Side-chain requirements for a minibinder against a Chanos chanos lectin-like protein

The site on this lectin-like protein from Chanos chanos posed a mixed chemical problem: exposed phenylalanines offered a nonpolar surface, but charged residues, many of them acidic, bordered it. A 74-residue helical binder had to accommodate both. All structures and binding outcomes were computed, not measured.

Target: MNFTSLLMTCLLIGSSVSWAFKRGAVDHTHHLRRCSMKMPSYCNVKNYEHWYKVGTYCVMYFNELFNFTDAEFRCRNVVPGGHLASVHSSQANNDLNCIVLKYNRKSPRIWLGGFEFFTSGKWVWIDDSNWDFQAWVPGEPNNQKAKEDCLEMNGKENGKWNDDWCPKKKNFLCSFTY

Starting binder: MTETDKINLEVFLYIAENLEKIQKKPKSERTADEKQKAKEAKIILIVLFDILRKKFPEIFTDEAKKELLEFIKQ

Backbone model:
Amino acid sequence: MNFTSLLMTCLLIGSSVSWAFKRGAVDHTHHLRRCSMKMPSYCNVKNYEHWYKVGTYCVMYFNELFNFTDAEFRCRNVVPGGHLASVHSSQANNDLNCIVLKYNRKSPRIWLGGFEFFTSGKWVWIDDSNWDFQAWVPGEPNNQKAKEDCLEMNGKENGKWNDDWCPKKKNFLCSFTY
Amino acid sequence: MTETDKINLEVFLYIAENLEKIQKKPKSERTADEKQKAKEAKIILIVLFDILRKKFPEIFTDEAKKELLEFIKQ
């Protein structure tokens, strides 16, 4: 292995952060107004016309309460090529937050398709897409007690990510590439 | 092969290696945490196998699937 390839990867990460401003945590009324004006459009895919278009994916909220792996299998069963949702831009992250709020105004904690398993320190998307965007709450992921290997949205801050214990049952977002 | 493909193959192998470390213990000597992590790892390996097979069918063959299924029974 060559250390040069590791250094080149680090240079691409440096674009990430001029965020002096955080939105107030927990003001769901503000997010509801924003979402009513900027909801993603529907997918133009037969039998999935009520799913939402997010980048190259069709995405849908599921109100069932499943652990991470059961939620992933649910997504696989609802549509060919279905998975727990991956996120690849701040706009996509905002769109997912709005989809959740459309179906549940309480902004529930939900599973996304990110995991690290066995405290590897390498986060990946279960749909095999590039790990090219992050929306962690500051200080996360901290892997409390080496048990928190799965990615949730809305755990500590609306629209932000936290690592959590994979066996917990949560609502979730499913996606497929259209 | 993309960089993402390399990372996902490495993650598959890493999960399998860590599951093997747990499975080398007699079932009676595994902790509750190890049993839970093993259960999750088995499911994740099956999911990743099916995904990786679409890109690398020459590696993730029918024979390799049979080997995986035997491995996770331990």
């Amino acid at each position: 292995m060559n250390f040069t390839s590791l250094l080149m990867t680090c240079l691409l990460i440096g674009s990430s952060v001029s965020w002096a401003f955080k939105r107030g945590a927990v003001d769901h009324t503000h997010h509801l107004r924003r979402c009513s004006m900027k909801m993603p459009s529907y997918c133009n895919v037969k039998n999935y016309e009520h799913w939402y278009k997010v980048g190259t994916y069709c995405v849908m909220y599921f109100n069932e309460l499943f652990n991470f792996t059961d939620a992933e299998f649910r997504c696989r069963n609802v549509v060919p090529g279905g998975h727990l949702a991956s996120v690849h831009s701040s706009q996509a992250n905002n769109d997912l937050n709005c989809i959740v709020l459309k179906y549940n105004r309480k902004s529930p904690r939900i599973w996304l398709g990110g995991f690290e398993f066995f405290t590897s320190g390498k986060w990946v998307w279960i749909d095999d897409s590039n790990w090219d965007f992050q929306a962690w709450v500051p200080g996360e992921p901290n892997n409390q007690k080496a048990k928190e290997d799965c990615l949730e949205m809305n755990g500590k801050e609306n629209g932000k990510w936290n690592d959590d214990w994979c066996p917990k049952k949560k609502n979730f977002l499913c996606s497929f590439t259209y | 092969m993309t960089e993402t493909d390399k990372i996902n193959l490495e993650v598959f192998l890493y999960i399998a290696e860590n599951l093997e470390k747990i499975q080398k213990k007699p079932k009676s000597e595994r902790t509750a945490d190890e049993k839970q992590k093993a259960k999750e790892a088995k499911i994740i390996l099956i999911v990743l196998f099916d995904i990786l097979r679409k890109k690398f069918p020459e590696i993730f063959t029918d024979e390799a699937k049979k080997e995986l299924l035997e491995f996770i029974k331990q």

Each round altered the parent, the best design up to that point. All swaps were in the binder.

Round 1. Modelling placed p.Leu19Met with p.Lys37Leu far below the parent. Leu19, in helix 1, had only grazed target Phe118, whereas Lys37, in helix 2, had lain against that ring and paired with target Asp149. The variant had no reliable pose. Losing the charge pair was a plausible cause, but the swaps were not separated.

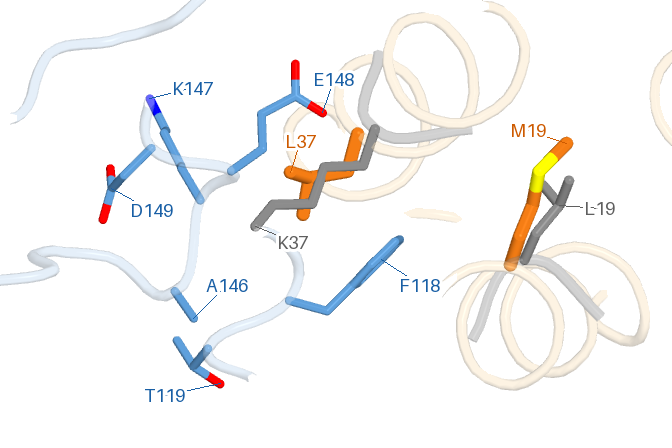
Swaps p.Lys37Leu and p.Leu19Met near target Phe118 and Asp149, with old side chains gray, new ones orange and target residues blue. Each close-up shows one of several predicted models, with close polar atoms joined by dashes; the description keeps to bonds found in a majority of the models.

Round 2. With p.Glu40Val, predicted binding worsened. Glu40, in helix 2, had rested against target Phe117 and Pro167. No dependable pose emerged for valine, which is shorter, uncharged and less suited to a helix.

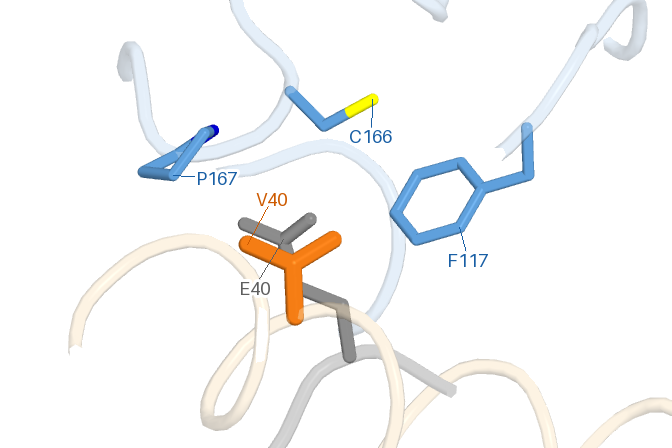
Swap p.Glu40Val beside target Phe117, Cys166 and Pro167.

Round 3. The p.Ile44Thr variant was predicted to bind far more loosely than the parent. Ile44, in helix 2, had nestled among target Thr69, Phe115 and Phe117. The new placement was uncertain, but a smaller, polar residue probably suited this greasy patch poorly.

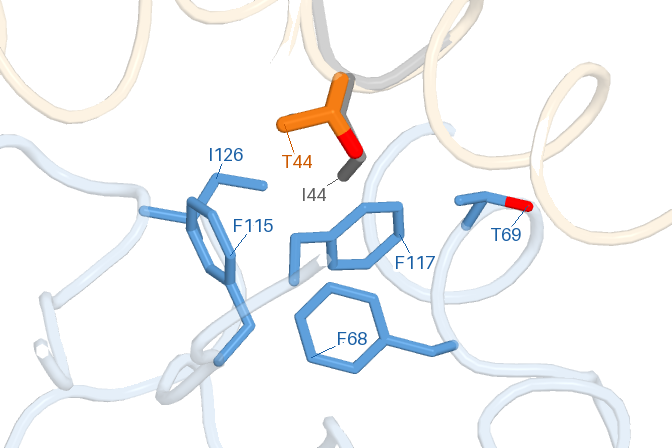
Swap p.Ile44Thr, laid onto the parent's pose, among target Thr69, Phe115 and Phe117.

Round 4. Computation put p.Ala41Met far behind the parent. Ala41, in helix 2, had touched target Phe118. The variant could not be placed confidently, perhaps because the space accepted little more than a methyl group.

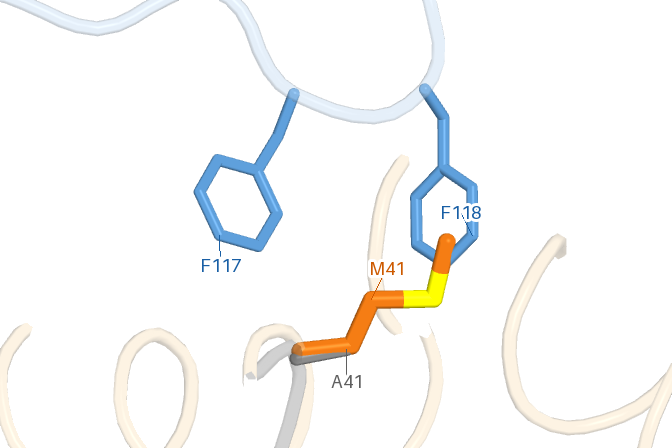
Swap p.Ala41Met, laid onto the parent's pose, beside target Phe117 and Phe118.

Round 5. Predicted binding fell sharply with p.Ile51Trp. Ile51, in helix 2, had sat against target His83 and Asp128. The bulky indole may have crowded these loop residues, although no trustworthy pose was available to confirm this.

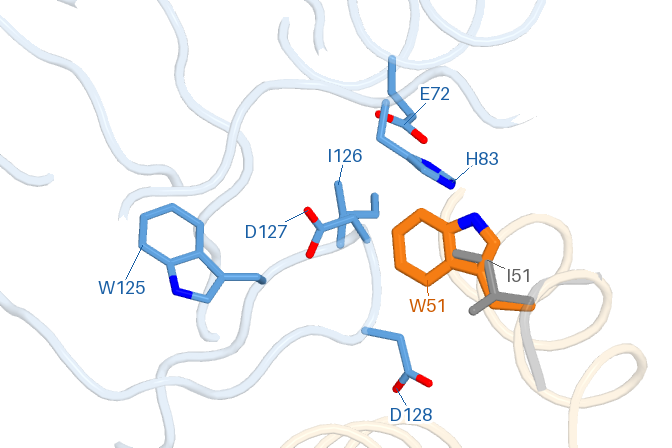
Swap p.Ile51Trp, laid onto the parent's pose, near target His83 and Asp128.

Round 6. The p.Ile15Met swap gave a much weaker predicted binder. Ile15, in helix 1, had contacted target Phe117 and Phe118, and the variant's position was unresolved. Methionine is also nonpolar, so the branched shape of isoleucine probably mattered.

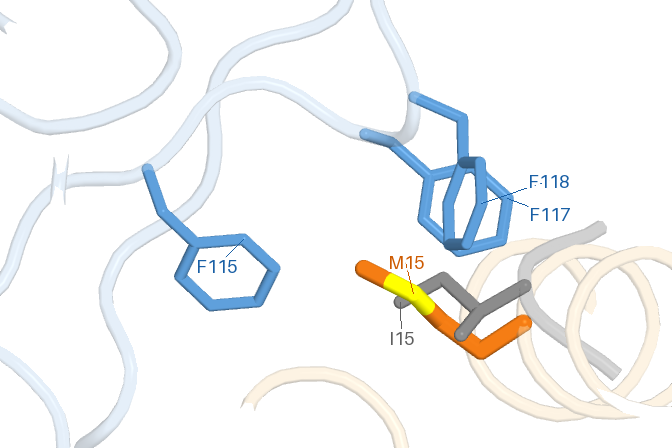
Swap p.Ile15Met beside target Phe115, Phe117 and Phe118.

Round 7. Modelling ranked p.Tyr14Asn with p.Leu52Lys far above the parent, and both were carried forward. Tyr14, in helix 1, had leaned on target Phe118 and Ser120 and hydrogen-bonded to the Phe118 backbone; Asn14 made no lasting contact. In helix 2, Leu52 had only brushed target Asp128, whereas Lys52 formed a salt bridge with it. Binder Lys55 lost its own bridge to Asp128, and binder Asn8 gained a hydrogen bond to that residue's backbone. Better pairing around the aspartate may have helped, but neither swap could be credited alone.

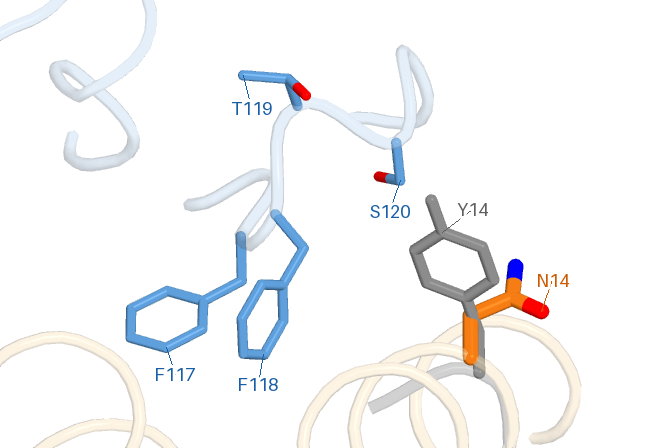
Swap p.Tyr14Asn beside target Phe118 and Ser120.

Round 8. With p.Ile43Leu, predicted binding improved, and the variant became the parent. Both side chains, in helix 2, met Thr69 and Phe73 on a target helix. The unchanged partners left the gain unexplained, though leucine may have fitted more closely or steadied the binder's helix.

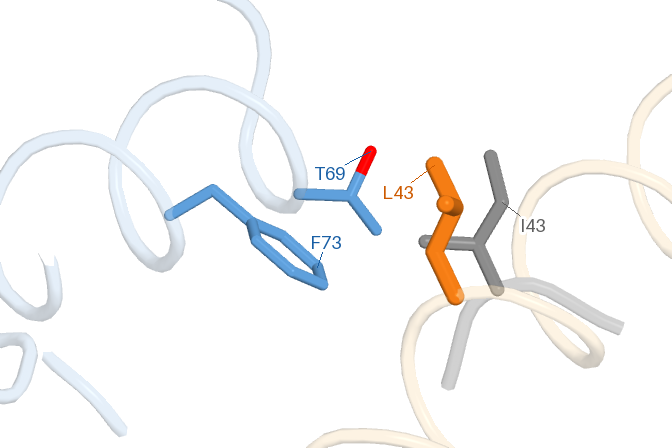
Swap p.Ile43Leu against target Thr69 and Phe73.

Round 9. The p.Leu43Lys variant was expected to bind more loosely than the parent. Lysine kept contact with target Thr69 and bridged to Asp70, but left Phe73. Binder Lys37 also lost its bridge to target Asp149. The new charge pair apparently did not repay these losses.

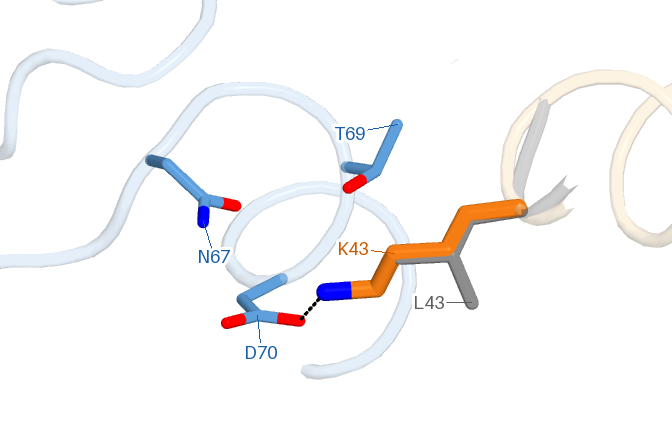
Swap p.Leu43Lys near target Thr69 and Asp70, with the parent laid onto the new pose.

Round 10. Computation placed p.Leu43Gln below the parent. Glutamine touched and hydrogen-bonded to target Thr69, and binder Lys37 gained contact with target Phe117, but position 43 again lost Phe73. Both polar replacements thus suggested that nonpolar contact with this ring outweighed a new polar bond.

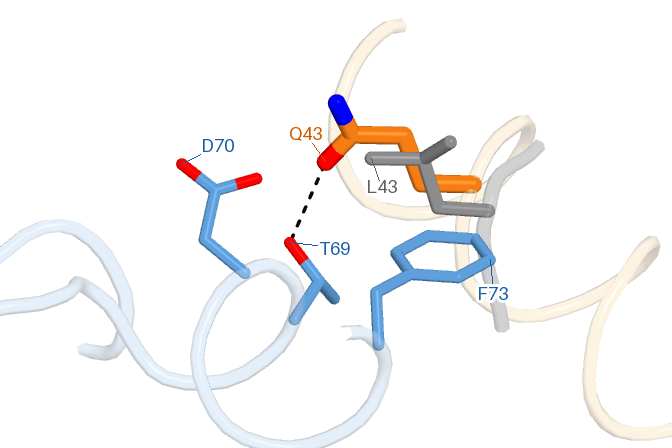
Swap p.Leu43Gln near target Thr69, Asp70 and Phe73.

Round 11. Predicted binding worsened greatly with p.Glu40Leu. Leucine retained the glutamate's contacts in this parent, target Thr69, Phe117 and Pro167, and binder Ile44 additionally reached target Phe68. However, the bridge from binder Lys37 to target Asp149 disappeared. Glu40, about a helical turn from Lys37, may have helped orient that lysine.

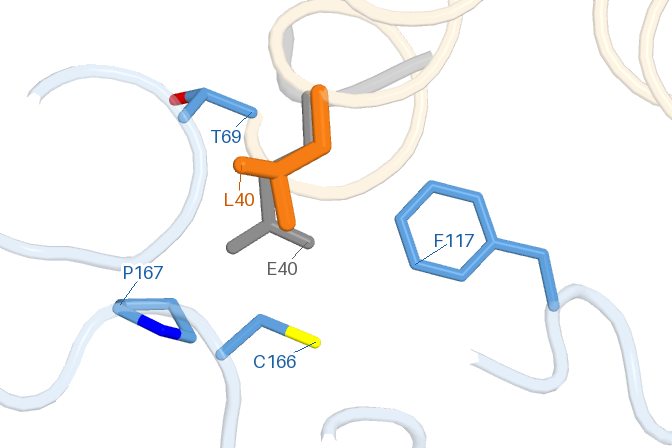
Swap p.Glu40Leu among target Thr69, Phe117 and Pro167.

Round 12. Combining p.Asn8Tyr and p.Gln36Tyr produced a far looser predicted binder. Asn8, in helix 1, had hydrogen-bonded to the side chain and backbone of target Asp128. Tyr8 instead bonded to the Trp125 backbone and lay against Val124, Trp125 and Asp128. In helix 2, Tyr36 kept the glutamine's contact with target Pro167 and added a hydrogen bond to Asn67. Binder Ile44 reached target Phe68, but binder Glu40 left Pro167, and binder Lys37 lost Asp149 while touching Glu148. The rings may have disturbed existing pairings, though their separate effects were unknown.

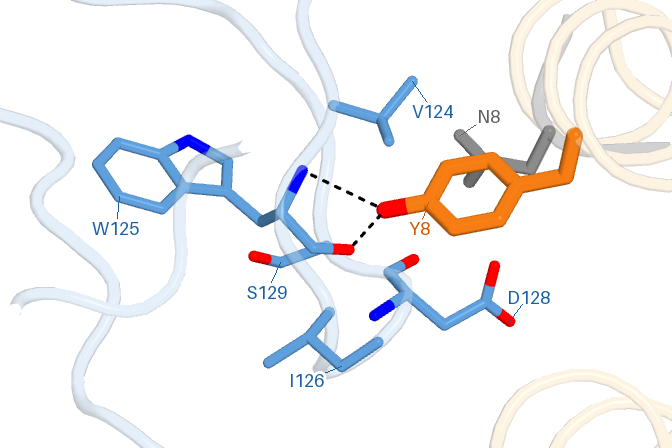
Swap p.Asn8Tyr near target Val124, Trp125 and Asp128.

Round 13. Modelling put p.Leu19Lys about level with the parent, which was retained. Either side chain only skimmed target Phe118, consistent with a peripheral position. Binder Asn8 lost its bond to the side chain of target Asp128, while binder Asp5 no longer sat near that like charge; these changes may have offset each other.

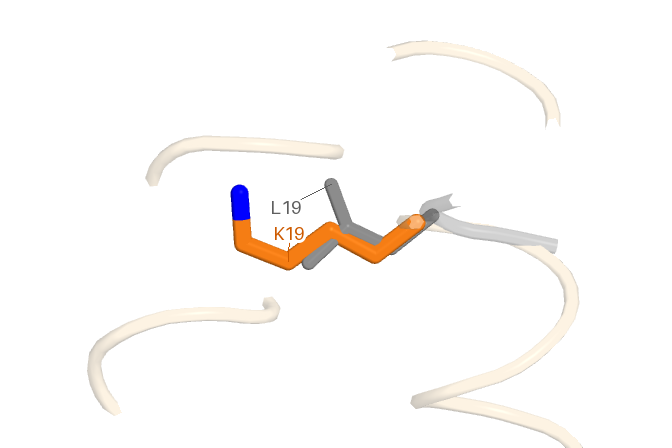
Swap p.Leu19Lys, with no target residue close enough to be drawn.

Round 14. With p.Arg53Gln, predicted binding improved, and the swap was kept. Neither side chain, in helix 2, made persistent contact with the target. Elsewhere, binder Leu48 gained contact with target Ile126, and binder Lys55 recovered its bridge to Asp128. The benefit was presumably indirect, perhaps a small adjustment of the helix.

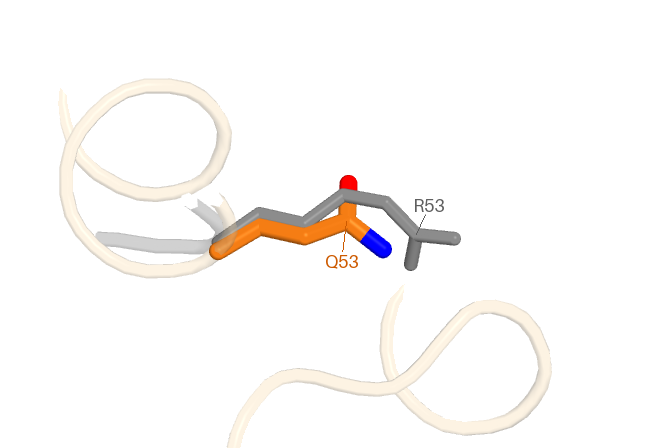
Swap p.Arg53Gln, with no target residue near enough to be shown.

Round 15. The p.Glu40Arg variant was predicted to bind far less tightly than the parent. Arginine kept target Thr69, touched Cys166 and bridged to Glu148, but abandoned Phe117 and Pro167. Binder Lys37 again lost target Asp149. As with valine and leucine, the carboxylate was gone, suggesting that it contributed something beyond packing.

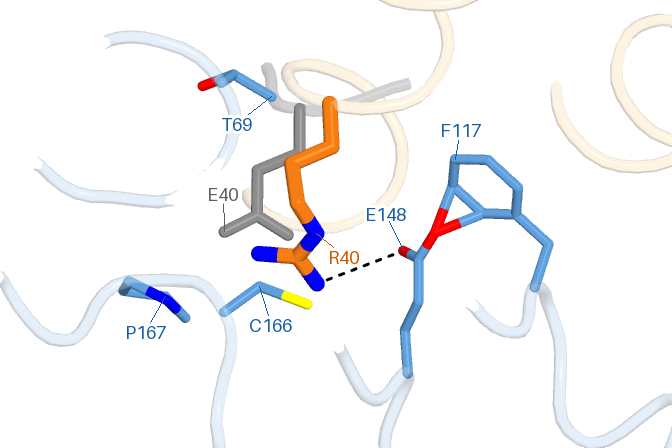
Swap p.Glu40Arg near target Phe117, Glu148, Cys166 and Pro167.

The best design came from round 14 and carried p.Tyr14Asn, p.Ile43Leu, p.Leu52Lys and p.Arg53Gln. It was predicted to bind far better than the starting design, with a confidently modelled interface.

Final binder: MTETDKINLEVFLNIAENLEKIQKKPKSERTADEKQKAKEAKLILIVLFDIKQKKFPEIFTDEAKKELLEFIKQ

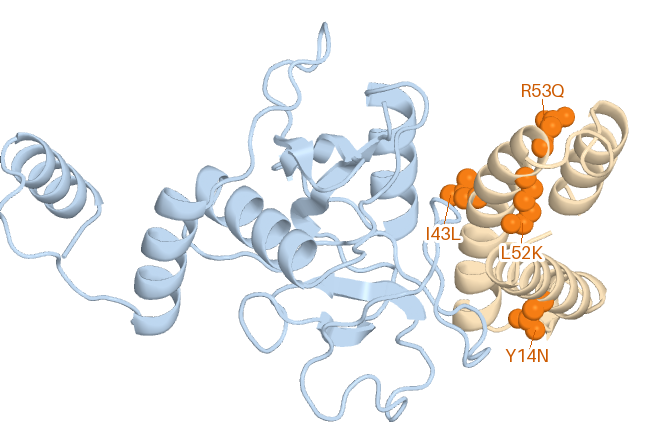
The final complex, with the target pale blue, the binder pale orange and side chains differing from the start as orange spheres.

For this target, the predictions favored closely fitted nonpolar side chains at the centre: binder Ile15 and Ile44 against target Phe115 and Phe117, a small Ala41 beside Phe117 and Phe118, Leu43 on Phe73, and Ile51 by His83. At the rim, they favored retaining binder Glu40 and the bridge from binder Lys37 to target Asp149, whose loss always accompanied weaker predicted binding. The best model also surrounded target Asp128 with binder Asn8, Lys52 and Lys55, and had neutral glutamine at binder position 53. The predictions argued against methionine at binder position 15, extra bulk at 41 or 51, polar residues at 43 or 44, and new contacts bought at the expense of established ones.